Side-chain substitutions in a minibinder designed against CutA

The target is the divalent-cation tolerance protein CutA from Pseudomonadota: MRDYLLILCNCPDEATATAISTQLLQQRLVACVNRLPAVQSSYIWQGKLEQAVEIQLQLKAPKRNFTAIEQAISAIHPYAVPEIIAVEFCQLNQAYAAWINEVTCD

The starting design is a 73-residue minibinder: GKKLSIAERREKSLAYIRYMINKLRNAVKNKASKEKIDRLAEAIYDLLEIVRGLGGEKEKKELRKEVEEILAQ

Predicted complex (target, then binder):
Amino acid sequence: MRDYLLILCNCPDEATATAISTQLLQQRLVACVNRLPAVQSSYIWQGKLEQAVEIQLQLKAPKRNFTAIEQAISAIHPYAVPEIIAVEFCQLNQAYAAWINEVTCD
Amino acid sequence: GKKLSIAERREKSLAYIRYMINKLRNAVKNKASKEKIDRLAEAIYDLLEIVRGLGGEKEKKELRKEVEEILAQ
Repeated sequence: MRDYLLILCNCPDEATATAISTQLLQQRLVACVNRLPAVQSSYIWQGKLEQAVEIQLQLKAPKRNFTAIEQAISAIHPYAVPEIIAVEFCQLNQAYAAWINEVTCD
Repeated sequence: GKKLSIAERREKSLAYIRYMINKLRNAVKNKASKEKIDRLAEAIYDLLEIVRGLGGEKEKKELRKEVEEILAQ
């Protein structure tokens, strides 16, 4: 019943990463934000190889908050379709799960 | 994904700010804790600064006044 997510979102710049992180923490939607700078992104867009340096946010949150997290990220993110994907935790220690619930409880 | 224009970003941010103001209004009506009310207000103020950076100075001023009126209740 209580499921937890690792949510990934790539940001094009530090200002976006900071604004999203601040919003998600202030609203108690996520327990913690890890920021990985200088992520190399490669993809094919309109038949051409594109490359960019991005900042990846790693969010730990209860699964029930995903829709609200997506809405908050989308409101700030400069892309029409931002990358917001999640992996469910198969295992986590009970003390960490309790902490996630406590800090995201209103 | 394709970058949104400044105007499109401003519109998305404003729509979300109005949603957040409604959450604040409901929190005040339902007598939520001062801590929750303060967090919602601070979240909204940060979003209003984003709108200012997207050319929405007038919208920022109007919406900030609305937040302050809600908090004064």

The site on CutA comprises a helix bearing Q23, Q26 and Q27, a helical stretch from Q71 to I76, and the following loop through P78, Y79 and A80, with Y43, W45, R28 and D106 nearby. All structures and binding outcomes described here come from computation, not experiment.

Initially, the binder's N-terminal loop pairs with the target loop through backbone hydrogen bonds, binder helix 1 lies against target A75, and helix 2 meets target Q23, Q26 and I76. Each variant is made from, and compared with, the working design, meaning the best design so far.

The substitution K3Y improves predicted binding. In the binder's N-terminal loop, lysine rests against target Y79 alone, whereas tyrosine also reaches P12 and P78, and neighboring binder K2 gains contact with target W45 and Y79. An aromatic ring plausibly suits this patch of proline and tyrosine rings better than a flexible, charged chain. K3Y is carried forward.

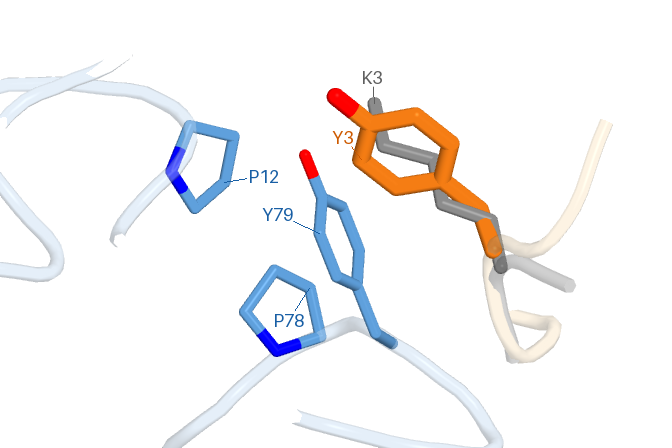
K3Y with target P12, P78 and Y79, showing the old side chain in gray, the new one in orange and target residues in blue. Throughout, dashed lines are the polar contacts of just the one model drawn; a bond that most other predictions lack is treated as absent in the text.

A variant combining R9A, A43G and D46L is a poorer predicted binder and is set aside. In helix 1, alanine gives up the arginine's packing against target P78. In helix 2, glycine keeps the backbone hydrogen bond to target Q23, while leucine loses the aspartate's hydrogen bond to target Q26 and only grazes T22 and Q23. Lost contacts or a helix loosened by glycine could be responsible, but the effects cannot be separated.

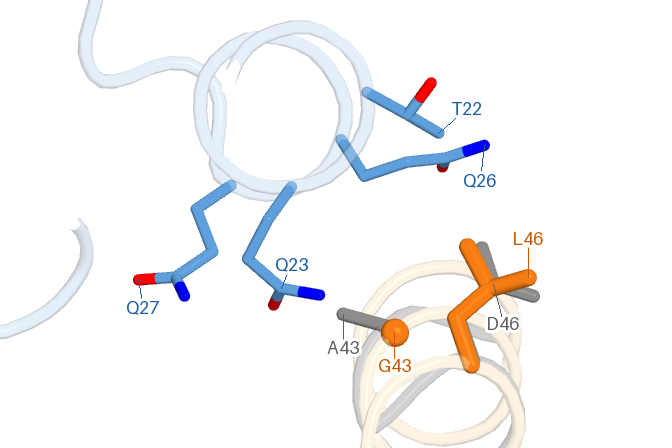
D46L and A43G with target T22, Q23, Q26 and Q27.

With K2Y, predicted binding is essentially unchanged, so lysine stays. The backbone hydrogen bond to target A80 survives, but the lysine's contacts with target Y43, W45 and Y79 do not. This loop position may therefore contribute mainly through its backbone.

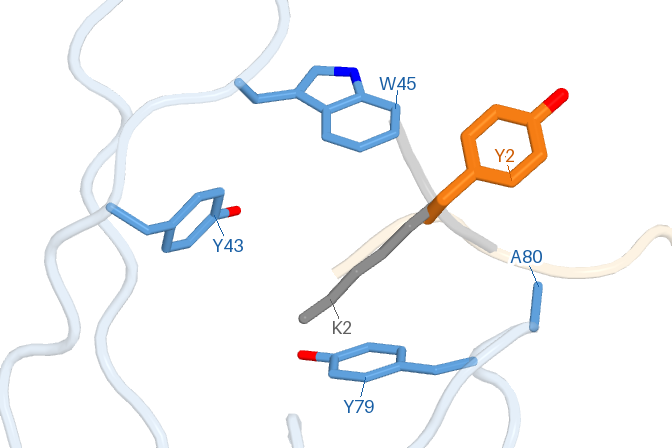
K2Y with target Y43, W45, Y79 and A80.

Y16F, in helix 1, is expected to hurt binding and is not kept. Phenylalanine still lies against target Q71, A72 and A75 but cannot hydrogen-bond to Q27. Because only the hydroxyl is removed, that bond is the likely source of tyrosine's advantage.

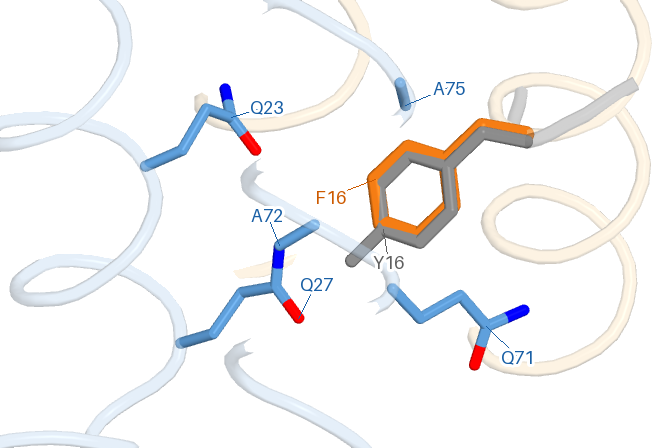
Y16F with target Q23, Q27, Q71, A72 and A75.

S13L sharply reduces predicted binding, and the working design stands. The helix 1 serine donates a hydrogen bond to the backbone of target A75, which leucine cannot do. The variant cannot be placed reliably on the target, however, so it is unclear whether the lost bond, the added bulk or something else matters in this sequence.

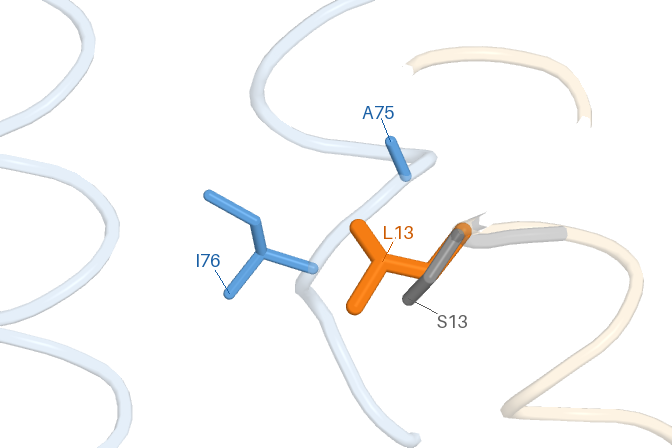
S13L laid onto the working design's pose, with target A75 and I76.

A15K yields a better predicted binder and joins the working design. Neither alanine nor lysine at this helix 1 position touches the target consistently, so the contacts do not explain the gain.

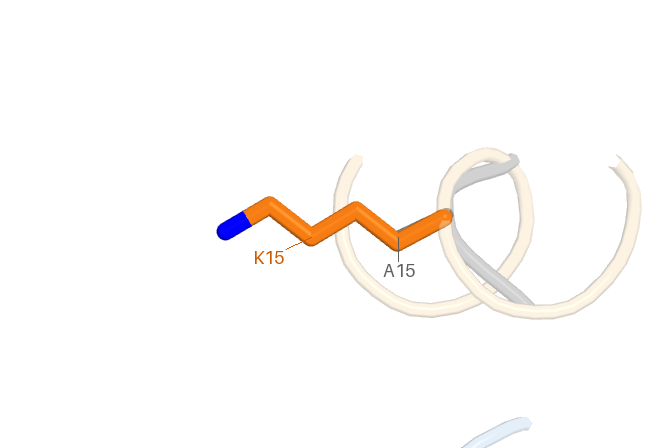
A15K, with no target residue close enough to draw.

N26E is predicted to impair binding and is dropped. This binder position, farther along helix 1, makes no lasting target contact before or after. The added negative charge may act indirectly, though the contacts offer no explanation.

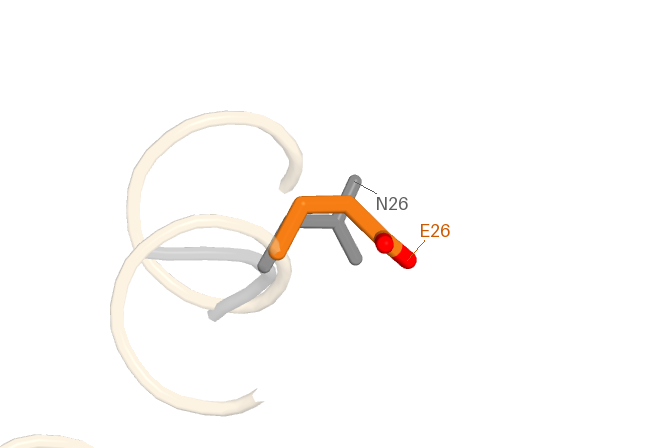
N26E, with no target residue near enough to show.

Predicted binding is reduced by E42T, so glutamate is retained. Both side chains only brush target Q26 from helix 2, but the variant also loses the packing of binder L4 against target P78. Threonine is β-branched and less suited to helices, which might shift how the binder sits.

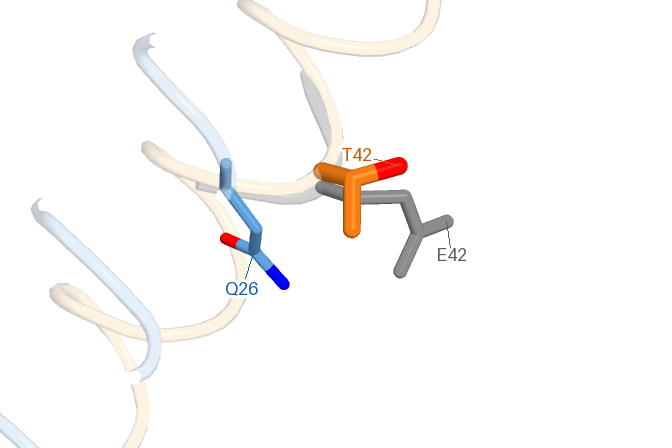
E42T with target Q26.

Together, K2M, R9D and Y16Q are expected to hurt binding severely, and none is adopted. In the working design, K2 hydrogen-bonds to target Y43 and A80 and lies against Y43 and Y79, R9 rests on target P78, and Y16 bridges target Q27 and the helix around A75. The variant has no dependable modelled pose. Losing the Y16 ring is a plausible contributor, but no single substitution can be blamed.

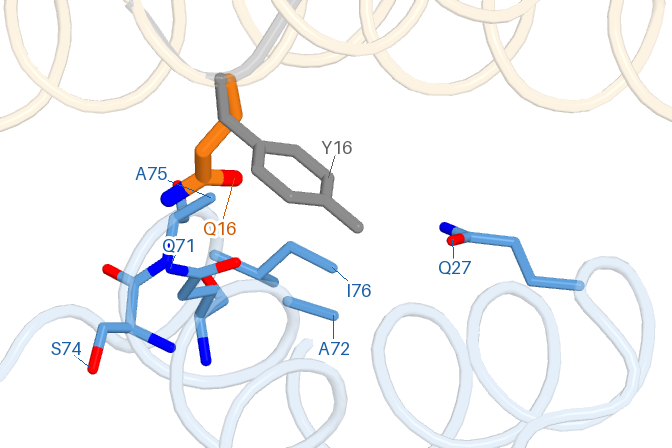
Y16Q laid onto the working design's pose, with target Q27, Q71, A72, S74, A75 and I76.

A72S, in the binder's helix 3, leaves predicted binding about the same and is not carried forward. This fits a position where neither residue engages the target steadily.

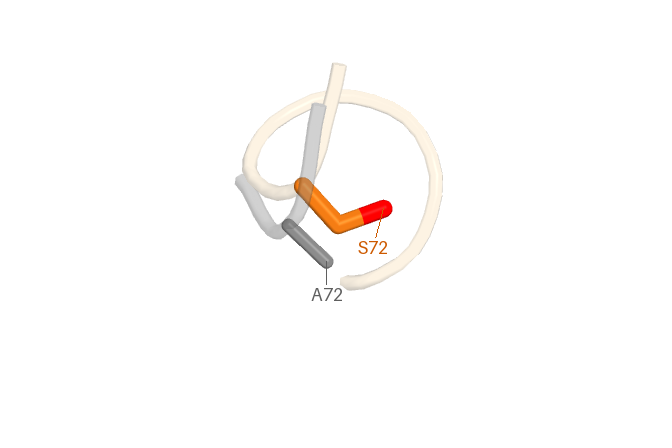
Binder substitution A72S, with no target residue close enough to draw.

D46S makes no appreciable difference to predicted binding, and aspartate remains. Its hydrogen bond from helix 2 to target Q26 gives way to glancing serine contacts with Q23 and Q26, suggesting that the bond adds little, as is common where water can compete.

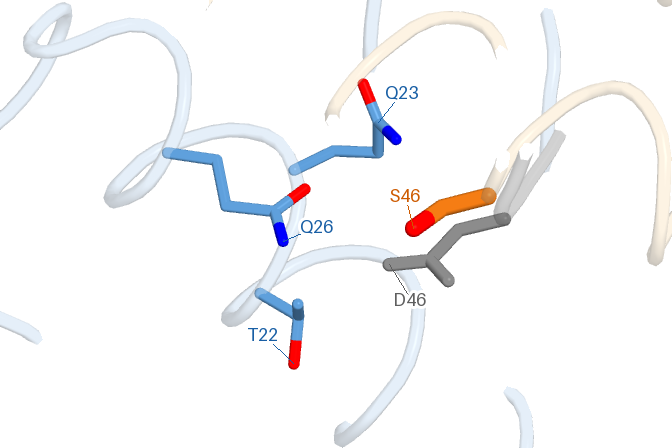
D46S with target T22, Q23 and Q26.

The Y16L variant is a much poorer predicted binder and is discarded. Leucine still meets target A72 and A75 but loses both the Q27 hydrogen bond and the contact with Q71. The penalty exceeds that of phenylalanine, which suggests that the ring and the hydroxyl each contribute.

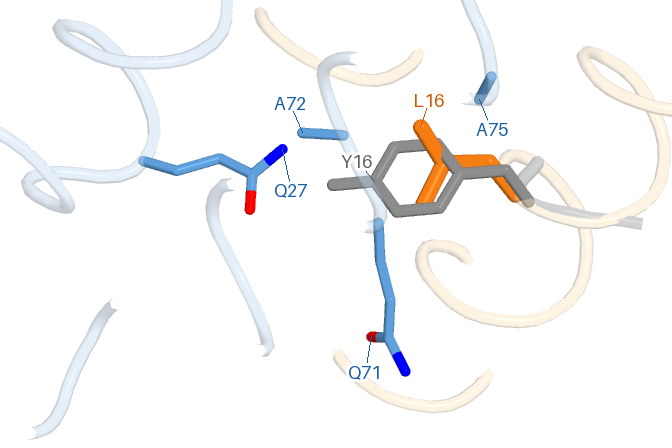
Y16L with target Q27, Q71, A72 and A75.

Y3I reduces predicted binding, so tyrosine stays. Isoleucine keeps contact with target Y79 but not P78, and binder L4 also comes away from P78. A new hydrogen bond from binder K12 to the backbone of target H77 apparently fails to compensate. Hydrophobicity alone seems insufficient at this loop position.

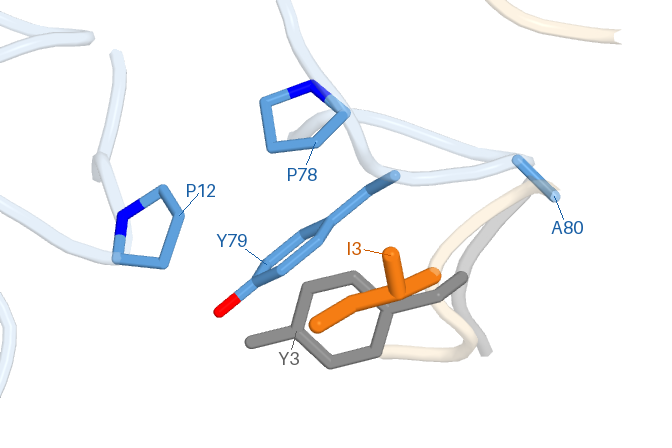
Y3I with target P12, P78, Y79 and A80.

The combination of I6E, R9F and L47F is predicted to impair binding and is rejected. In helix 1, position 6 has no stable target contact either way, while F9 keeps the arginine's contact with target P78 and adds I76. In helix 2, F47 adds target A75 to the leucine's Q23 and I76, and binder I50 gains target A19. However, binder S13 loses its hydrogen bond to target A75, and binder M20 leaves target Q27. The new rings may displace helix 1, although no substitution is tested alone.

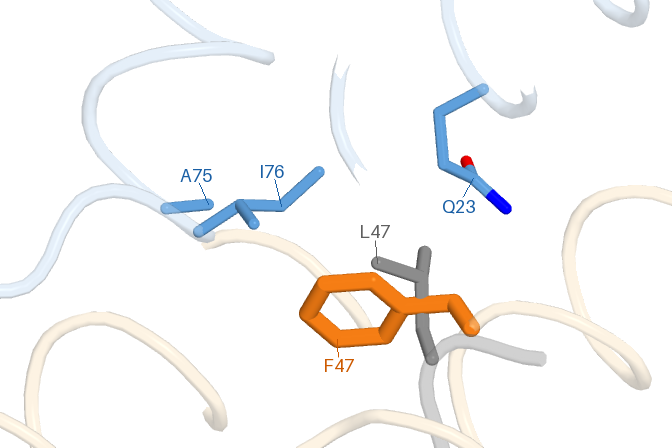
L47F with target Q23, A75 and I76.

Y3K, which restores the starting residue, greatly reduces predicted binding and is not kept. Lysine touches target Y79 but gives up P78, again pointing to the value of a ring that spans both.

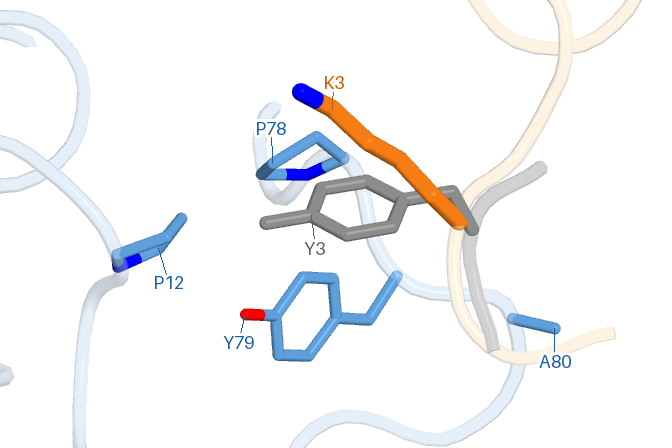
Y3K with target P12, P78, Y79 and A80.

Introduced together, G1P, S13L and D46M are expected to help binding, and all are carried forward. Where the N-terminal glycine only skims target W45 and A80, proline sits against Y43 and Y79, which binder K2 relinquishes. L13 trades the serine's hydrogen bond for packing against target A75, and adjacent binder K12 settles onto target S74 and A75. M46 lies along target Q26 instead of hydrogen-bonding to it. Broader nonpolar contact may underlie the gain, but no one substitution can be credited. Since S13L alone is strongly unfavorable in an earlier working design, its effect appears to depend on the surrounding sequence.

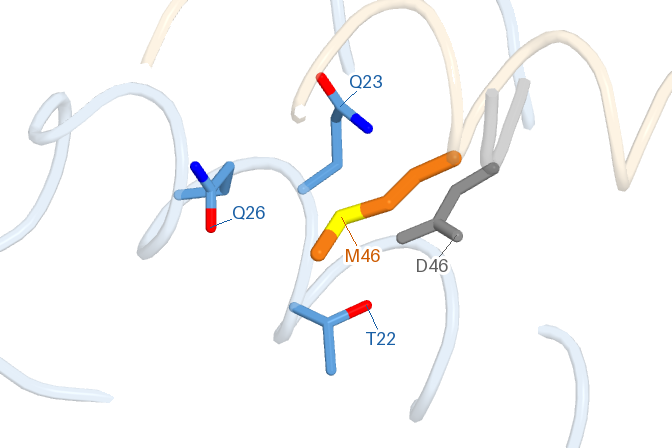
D46M with target T22, Q23 and Q26.

The best design overall carries G1P, K3Y, S13L, A15K and D46M, has a confidently modelled interface, and is a far better predicted binder than the start: PKYLSIAERREKLLKYIRYMINKLRNAVKNKASKEKIDRLAEAIYMLLEIVRGLGGEKEKKELRKEVEEILAQ

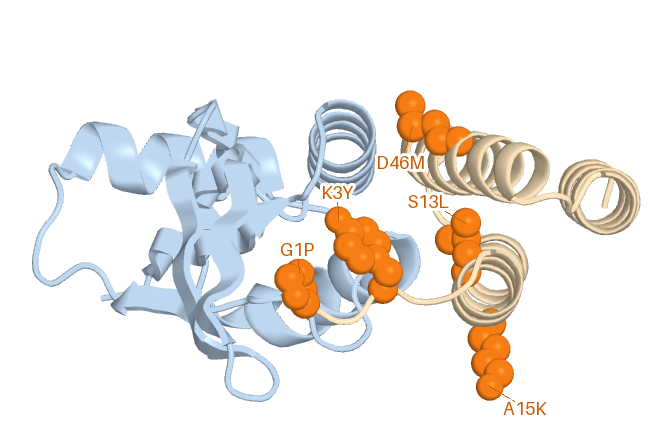
The final complex, with the target in pale blue, the binder in pale orange and side chains that differ from the start as orange spheres.

Against this site, the predictions favor an N-terminal loop whose backbone at positions 2 and 4 hydrogen-bonds to target A80 and P78, with tyrosine at position 3 covering target P78 and Y79. They also favor tyrosine at binder position 16, its ring against target Q71, A72 and A75 and its hydroxyl reaching Q27. Nonpolar P1, L13 and M46 in the binder are supported only as a set, and K15 is favored without a steady contact. The modelled interface also retains binder R9 on target P78, binder K12 bonded to the backbone of target S74 and H77, binder L47 on target Q23 and I76, and salt bridges from binder E35 and R39 to target R28 and D106, respectively, though none of these is tested individually.

The predictions disfavor isoleucine or lysine at binder position 3, loss of the hydroxyl or ring at 16, glutamate at 26, threonine at 42, and leucine introduced alone at 13. Every combination that replaces R9 also fares worse, including the one that adds phenylalanines at 9 and 47, so new packing that costs existing contacts is best treated with caution.